The target is a DUF2958 domain-containing protein from Pseudomonadota: MTTLLNDTLRAQLRANSLFAAENHRFDPPPVVKLFTPNAGATWLLSELDAEDIAFGLCDLGMGFPELGFVSLAELEAFRGHWGLPIERDLHFIADKPLSAYAREAHLAGRIVA

The starting binder is a nanobody (VHH): QVQLVESGGGMVQPGGSLRLSCAASGFTFDRYSMSWVRRAPGKGPEWVSTINPYRDYISYAESVEGRFTISRDNAKNTLYLQMNSLKPEDTALYYCAKLNPSISAGPHIYWGQGTQVTVSS

Here is the predicted structure of the unmutated complex.
Amino acid sequence: MTTLLNDTLRAQLRANSLFAAENHRFDPPPVVKLFTPNAGATWLLSELDAEDIAFGLCDLGMGFPELGFVSLAELEAFRGHWGLPIERDLHFIADKPLSAYAREAHLAGRIVA
Amino acid sequence: QVQLVESGGGMVQPGGSLRLSCAASGFTFDRYSMSWVRRAPGKGPEWVSTINPYRDYISYAESVEGRFTISRDNAKNTLYLQMNSLKPEDTALYYCAKLNPSISAGPHIYWGQGTQVTVSS
Repeated sequence: MTTLLNDTLRAQLRANSLFAAENHRFDPPPVVKLFTPNAGATWLLSELDAEDIAFGLCDLGMGFPELGFVSLAELEAFRGHWGLPIERDLHFIADKPLSAYAREAHLAGRIVA
Repeated sequence: QVQLVESGGGMVQPGGSLRLSCAASGFTFDRYSMSWVRRAPGKGPEWVSTINPYRDYISYAESVEGRFTISRDNAKNTLYLQMNSLKPEDTALYYCAKLNPSISAGPHIYWGQGTQVTVSS
């Protein structure tokens, strides 16, 4: 079983969550991209709080990507059609802040990453 | 039961202003991003603006930036869109919209009935 988040990613996501709590205008680049291999869903996550609730851009494949909160436990437990788990895009490198991805996604009706 | 009810539309001349409201019920309003989406005659839906209650993420489509202001009042479960310097191309049916980002509970997009904005000289 492949772990969605390694310790390095968790540490960065938690650091972002702590920094955001002290800085209202903090708009970090997303740290990790997750996706369903055959279900059309994608997530760009920037924060993870102490209860393992992530924050990021959520695209469930319905043409309406939005910023939101999602449980890491829910993501780790999800099995799609054929039983496939959510996977991490190992080649993802963010090139802009999360808000810029969100704006592009709103215009396109999907995450572009 | 999620309900979204838009109001505040009407007819105005170019350069005029309108303030749209969206009354929300049936969910924990202050936990969700809310968006305005518009549908002009003969066109598909066009995203206008989004406001997230967390970390002050507010964004606008280029066509409305600087003219429209999205806001929310979480105590009243109400979303607003202040529209200034209106142009004929802003003529559309305006909807507020909500997404539940949970993949396990099944994602759903909720829309209201829309409120008509007509800008004509």

The site combines target strands bearing Trp43, Glu47, Phe55, Glu66 and Leu67, helices bearing Glu74, Arg103 and His106, and loops bearing His24, Phe64 and Phe78. The nanobody's CDR1 meets Glu66 and Leu67, its CDR2 spans from Glu47 to His106, and its CDR3 covers Phe64, Trp43 and Glu74. Numbering is sequential along each chain and follows no antibody scheme.

All structures and effects described here come from computation, and none from experiment. Each candidate is built on and compared with the parent sequence, the best design so far, and its changes are kept only if predicted binding improves.

## Candidate 1: Arg55Gln, Tyr57Arg

In the binder's CDR2, Arg55 forms a salt bridge with target Glu47, and Tyr57 rests against target Leu67. Changing both is instructive, because it is predicted to impair binding severely. No reliable binding pose emerges. Losing a charge pair and an aromatic contact together is a plausible cause.

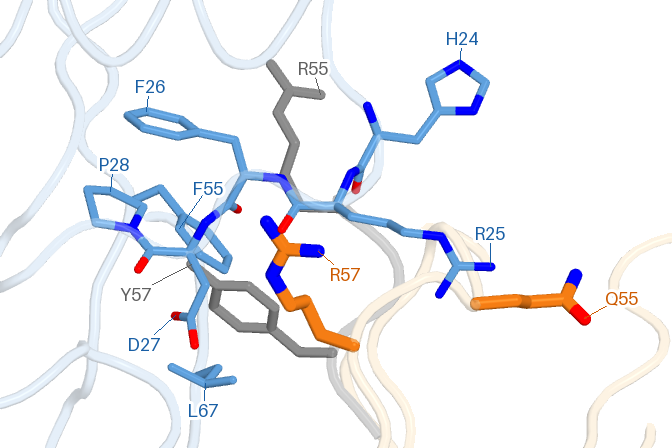
Tyr57Arg and Arg55Gln, laid onto the parent's pose near target Asp27, Phe55 and Leu67, with old side chains gray, new ones orange and target residues blue. Throughout, dashed lines are the polar contacts of just the one model drawn; a bond that most other predictions lack is treated as absent in the text.

## Candidate 2: Arg55Lys, Asp56Asn

These changes replace the binder's salt-bridging arginine and the adjacent aspartate, which grazes target His24. The variant is predicted to engage the target more strongly, and it becomes the parent sequence.

Lys55 keeps the bridge to target Glu47, hydrogen-bonds to the Phe26 backbone and lies against Phe55. Asn56 still only grazes His24, while binder Ile103 gains contact with target Leu60. The fuller contacts at position 55 may explain the gain, though neither change is tested alone.

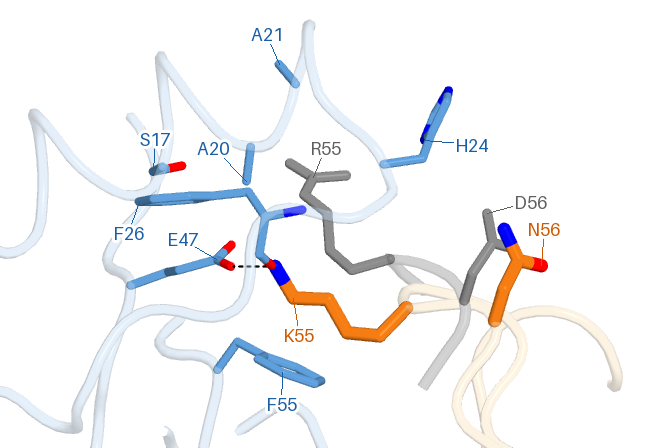
Arg55Lys and Asp56Asn beside target His24, Phe26, Glu47 and Phe55.

## Candidate 3: Tyr57Glu, Ala97Gln, Ser104Thr

In the new parent, Tyr57 touches target Leu67, Ser99, Ala102 and His106 and hydrogen-bonds to the Arg103 backbone. Binder Ala97 meets target Phe64, and Ser104 hydrogen-bonds to target Glu74. With these changes, predicted binding gets much worse.

Glu57 retains only the Leu67 and Ser99 contacts and sits near the like charge of target Asp27. Gln97 and Thr104 keep their partners, so suspicion falls mainly on the lost ring and added repulsion.

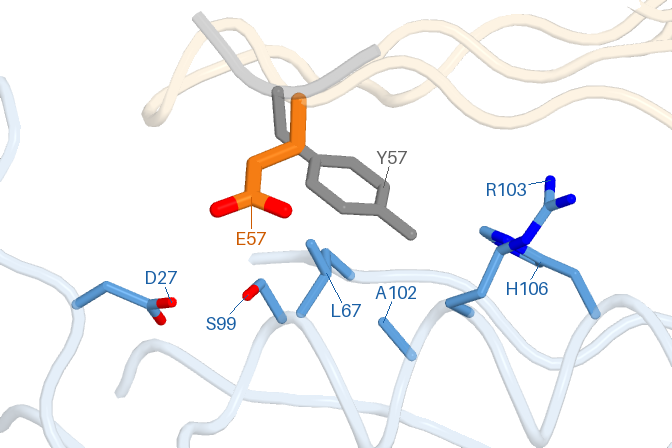
Tyr57Glu among target Asp27, Leu67, Ser99 and His106.

## Candidate 4: Pro101Met, Ser102Lys, Ala105Lys

In CDR3, Pro101 touches target Cys58, Ser102 hydrogen-bonds to target Glu74, and Ala105 has no lasting partner. The combination deserves attention for a large predicted loss of binding.

Met101 reaches target Cys58 and Glu66, but Lys102 hardly meets Glu74. An opposite charge seems a poor substitute for a short, well-placed hydroxyl, although the other changes may contribute.

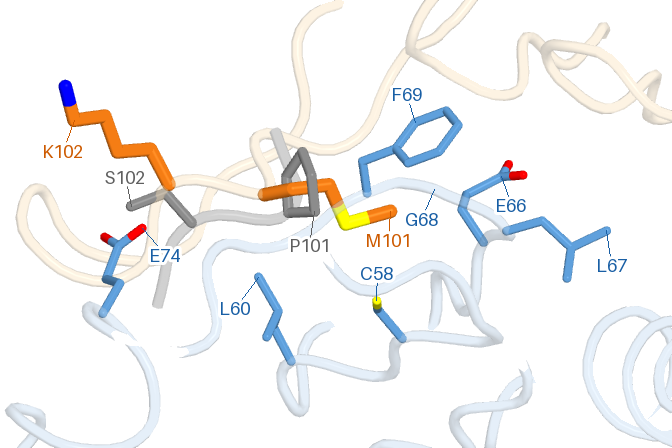
Pro101Met and Ser102Lys near target Cys58, Glu66 and Glu74.

## Candidate 5: Ser35Asn, Ala97Thr, Asn100Asp

Binder Ser35 hydrogen-bonds to target Glu66 and, like Ala97, touches target Phe64. Asn100 brushes target Leu60. The variant is expected to engage the target far less strongly than the parent sequence does, and it cannot be placed with confidence. Larger side chains may crowd Phe64, and the added charge may carry its own cost.

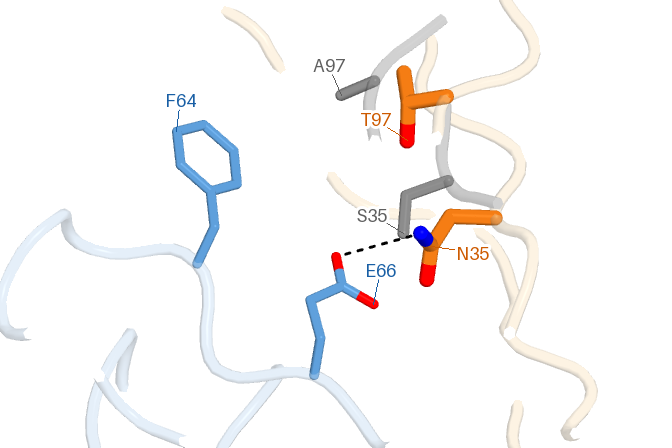
Ser35Asn and Ala97Thr beside target Phe64 and Glu66.

## Candidate 6: Ser33Ala, Leu99Arg, Ala105Glu

Binder Ser33 touches target Glu66 and hydrogen-bonds to the Leu67 backbone. Binder Leu99 lies among target Leu60, Phe64 and Glu66, while Ala105 makes no steady contact. Here, computed binding falls sharply.

The pose is uncertain. Alanine cannot make serine's side-chain hydrogen bond, and arginine probably fits poorly in leucine's largely nonpolar surroundings, even with Glu66 nearby.

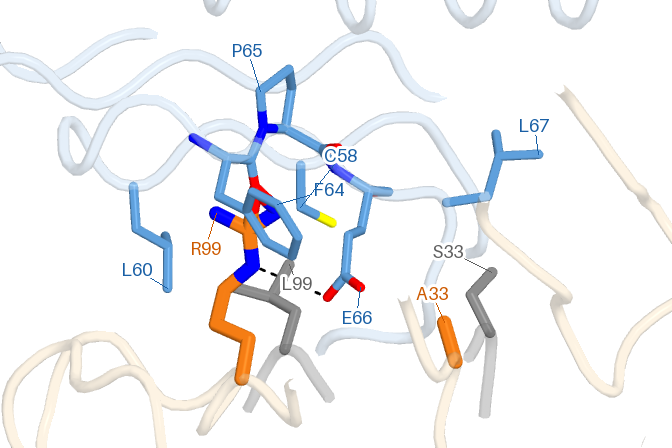
Leu99Arg and Ser33Ala near target Leu60, Phe64, Glu66 and Leu67.

## Candidate 7: Tyr54Ile, Lys55Tyr, Leu99Val

Binder Tyr54 hydrogen-bonds to target Glu47 and lies against Phe55 and Phe69. Lys55 pairs with the same glutamate, and Leu99 touches target Leu60, Phe64 and Glu66. The set merits a look because it greatly weakens predicted binding.

Ile54 keeps only target Phe55, Tyr55 merely skims His24, and Val99 keeps only Glu66. Binder Tyr57 also loses much of its hold on the target helix. The likely cost is the loss of both polar links to Glu47, along with nonpolar packing.

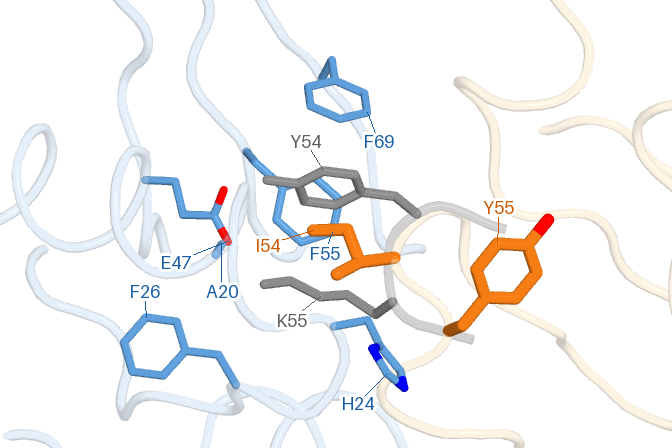
Lys55Tyr and Tyr54Ile near target His24, Glu47, Phe55 and Phe69.

## Candidate 8: Lys55Arg, Asn56Asp, Leu99Arg

Binder Lys55, bridged to target Glu47, and Asn56, at the edge of target His24, return to their starting identities. Leu99, against target Leu60 and Phe64, becomes arginine. The variant is predicted to bind far less strongly than the parent sequence.

No dependable pose results. Since the starting design docks with Arg55 and Asp56 and differs only at position 99, Leu99Arg is the probable cause.

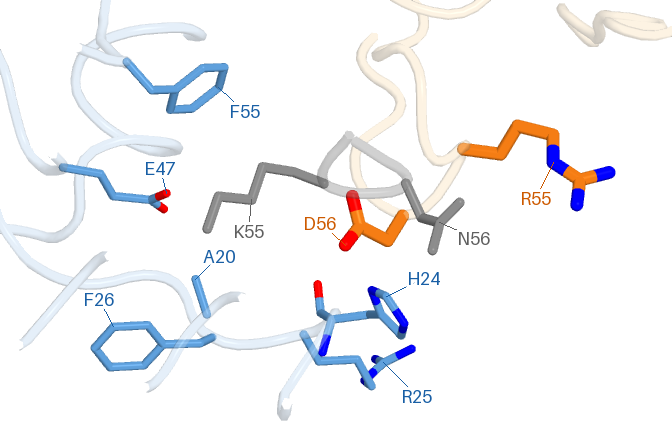
Lys55Arg and Asn56Asp, laid onto the parent's pose near target His24, Phe26 and Glu47.

## Candidate 9: Arg31Ile, Asn52Leu, Lys55Phe

Binder Arg31 touches target Phe69, Asn52 touches target Leu67, and Lys55 engages target Phe26, Glu47 and Phe55. When all three become hydrophobic, modelled binding gets much worse. The complex is too uncertain for contacts to explain this, although phenylalanine cannot supply the salt bridge.

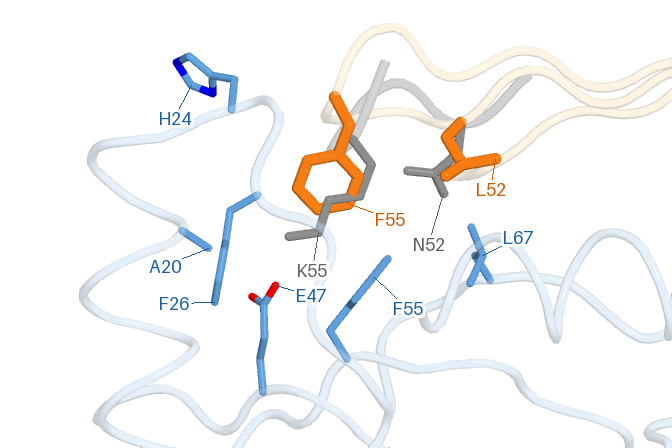
Lys55Phe and Asn52Leu, laid onto the parent's pose near target Glu47, Phe55 and Leu67.

## Candidate 10: Tyr57Phe, Ile103Pro, Ala105Asp

Binder Tyr57 lies between target Leu67 and His106, hydrogen-bonded to the Arg103 backbone. Binder Ile103 touches target Trp43, Leu60, Glu74 and Phe78, with a backbone hydrogen bond to Glu74. Ala105 has no steady partner. These changes are of interest because they improve predicted binding, and all three enter the parent sequence.

Phe57 gives up the hydrogen bond but keeps its neighbors and rests against target Arg103. Pro103 loses the Glu74 bond and settles among target Trp43, Leu75, Phe78 and Ile86, while the backbone of binder Pro101 gains a hydrogen bond to Trp43. Closer nonpolar fit and a stiffer CDR3 may outweigh the losses, which include the salt bridge from binder Glu65 to target Arg103.

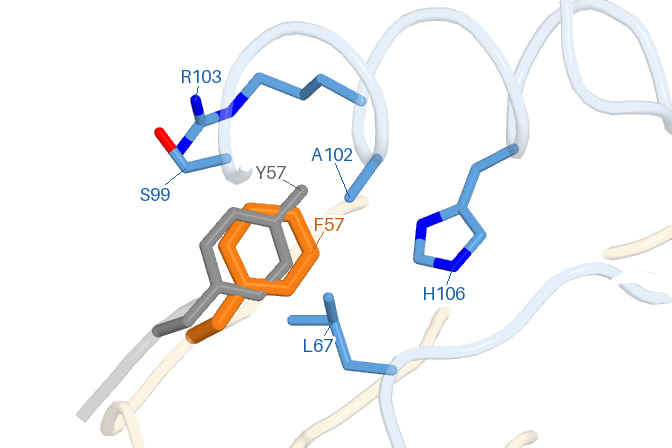
Tyr57Phe among target Leu67, Ser99, Ala102, Arg103 and His106.

## Candidate 11: Lys55Arg, Pro103Ile

Binder Lys55 holds target Glu47, and Pro103 occupies the patch around target Trp43. The variant is expected to engage the target less strongly than the parent sequence does.

Arg55 finds no stable contact here. Ile103 regains its bond to target Glu74 but leaves Leu75 and Ile86, and binder Pro101 loses its bond to Trp43. Either change could account for the decline.

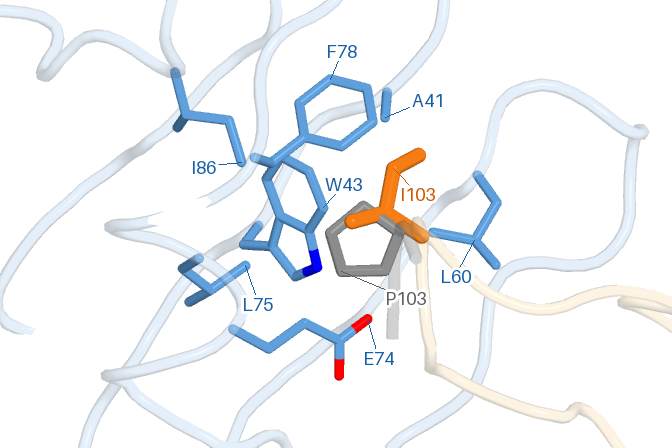
Pro103Ile among target Trp43, Glu74, Leu75, Phe78 and Ile86.

## Candidate 12: Lys55Arg, Phe57Tyr, Pro103Ile

The same two changes are joined by one at binder Phe57, which lies against target Leu67 and the His106 helix. For this trio, predicted binding gets worse.

Arg55 now reproduces lysine's contacts, and Tyr57 recovers its hydrogen bond to the target backbone. Ile103 again misses target Leu75 and Ile86, and the Trp43 hydrogen bond again disappears. The recurrence suggests that proline seats the loop better.

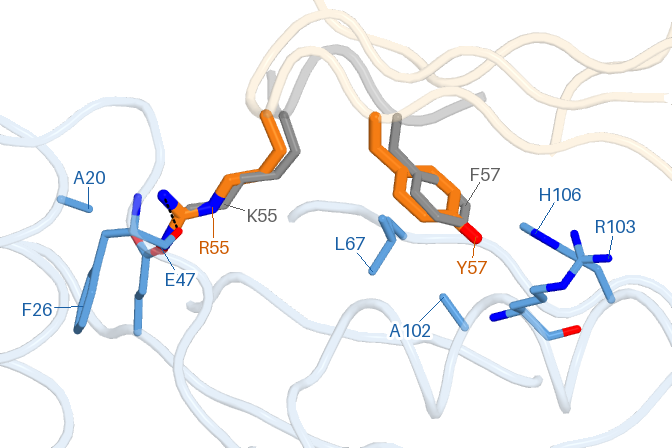
Phe57Tyr and Lys55Arg near target Phe26, Glu47, Leu67 and Arg103.

## Candidate 13: Arg31Met, Thr50Asn, Ile109Phe

Binder Arg31 meets target Phe69, Thr50 hydrogen-bonds to target Glu66 and touches His106, and Ile109 contacts target Met62 and Phe64. The candidate is notable for a steep drop in computed binding. It has no trustworthy pose, so crowding around Glu66 and Phe64 is only a conjecture.

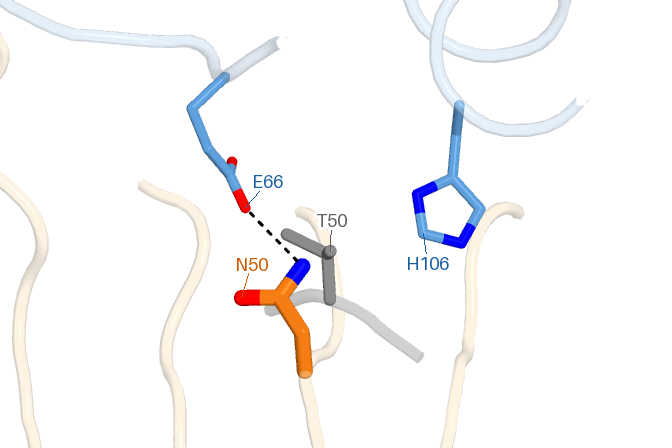
Thr50Asn beside target Glu66 and His106.

## Candidate 14: Lys55Arg, Asp105Glu

Binder Lys55 contacts target Phe26, Glu47 and Phe55, whereas Asp105 has no persistent partner. The variant is predicted to bind far less strongly than the parent sequence.

Arg55 keeps the salt bridge but lacks the hydrogen bond to Phe26, and the longer Glu105 approaches target Glu74. Repulsion may contribute, but these modest contact differences do not fully explain so large a loss.

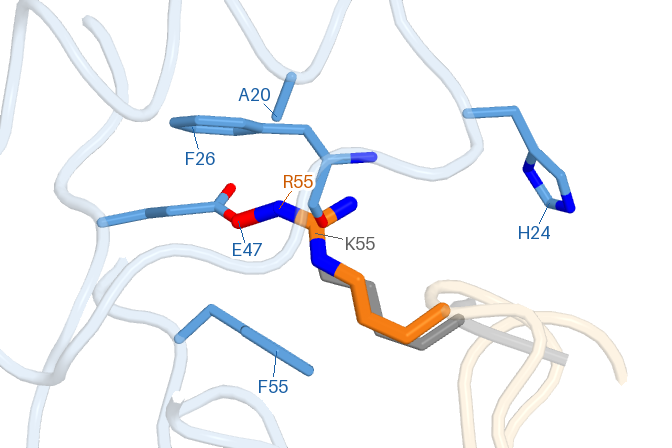
Lys55Arg beside target Phe26, Glu47 and Phe55.

## Candidate 15: Asn56Asp, Phe57Tyr

Binder Asn56 has no steady contact in this parent, while Phe57 nestles between target Leu67 and the His106 helix. With this pair, expected binding declines.

Asp56 grazes target His24, and Tyr57 hydrogen-bonds to target His106 and the Arg103 backbone. Those bonds may not repay the cost of stripping water from the hydroxyl, though an effect of Asp56 cannot be excluded.

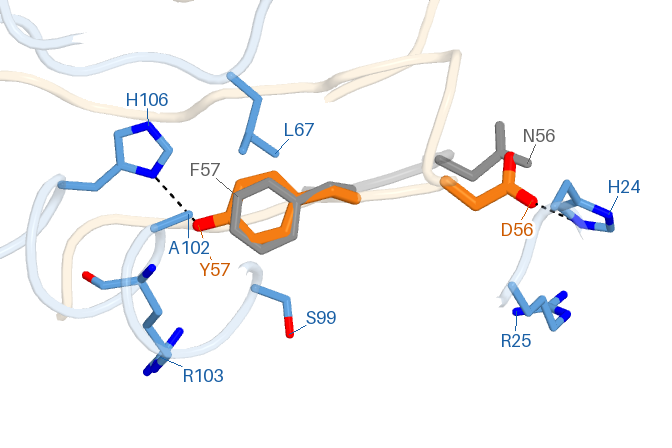
Phe57Tyr and Asn56Asp near target His24, Leu67, Arg103 and His106.

## Candidate 16: Pro53Asp, Lys55Arg, Asn56Asp

Binder Pro53 and Asn56 lack steady contacts, and Lys55 engages target Phe26, Glu47 and Phe55. The set is worth a look, because it is predicted to improve binding. It becomes the parent sequence.

Arg55 preserves all of lysine's contacts. Both aspartates brush target His24, and Asp56 also brushes Arg25, while binder Ser35 and Ala97 regain target Phe64. Acidic groups may suit this basic edge, or removing proline may let CDR2 settle. Such light contacts leave the cause open.

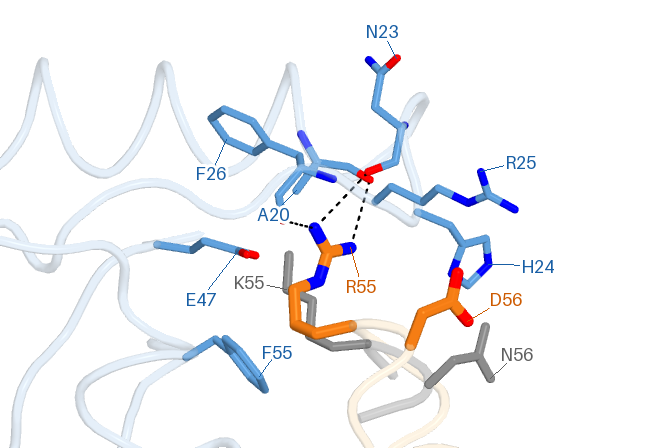
Lys55Arg and Asn56Asp beside target His24, Arg25, Phe26 and Glu47.

## Candidate 17: Tyr54Arg, His108Lys

Binder Tyr54 hydrogen-bonds to target Glu47 and, through its backbone, to His24, while touching Phe55 and Phe69. Binder His108 meets target Leu60 and Met62. The variant is modelled as engaging the target less strongly than the parent sequence does.

Arg54 forms a salt bridge with Glu47 and keeps both phenylalanines, but loses the His24 bond. Lys108 retains histidine's partners, and binder Arg55 gains a bridge to target Asp27. The added charge pairs apparently do not compensate for the fit of the original rings.

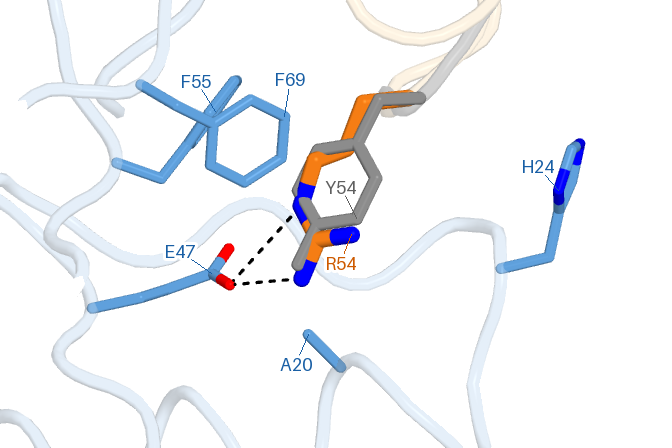
Tyr54Arg among target His24, Glu47, Phe55 and Phe69.

## The resulting interface

Candidate 16 ranks highest, with predicted binding far better than that of the start: QVQLVESGGGMVQPGGSLRLSCAASGFTFDRYSMSWVRRAPGKGPEWVSTINDYRDFISYAESVEGRFTISRDNAKNTLYLQMNSLKPEDTALYYCAKLNPSPSDGPHIYWGQGTQVTVSS

Its net changes are Pro53Asp, Tyr57Phe, Ile103Pro and Ala105Asp, and its interface is modelled with confidence.

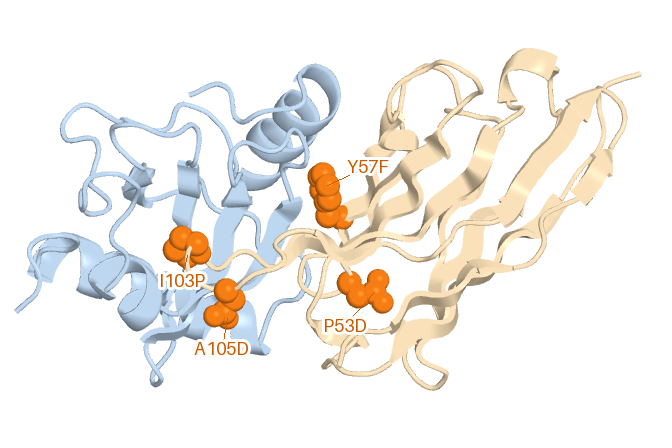
The whole final complex, with the target pale blue, the binder pale orange and side chains that differ from the start as orange spheres.

Because changes come in groups, preferences at single positions are inferences. In CDR2, the predictions favor tyrosine at 54 and a cation at 55, both addressing target Glu47 and Phe55. Lysine or arginine can serve, depending on its neighbors. Position 57 prefers an aromatic ring, apparently phenylalanine over tyrosine, against target Leu67 and the His106 helix.

Around target Phe64 and Glu66, the favored binder keeps small hydroxyl residues at 33, 35 and 50, alanine at 97, and aliphatic side chains at 99 and 109. Prolines at 101 and 103 engage target Trp43 and its nonpolar surroundings, with Ser102 between them bonded to Glu74.

The predictions disfavor charge at binder position 57, arginine at 99, loss of the cation at 55, and enlargement of the small contact residues. Acid at 105 calls for care: glutamate accompanies large predicted losses, and even the retained aspartate lies near target Glu74. On this surface, an extra hydrogen bond or salt bridge is not enough by itself to improve predicted binding.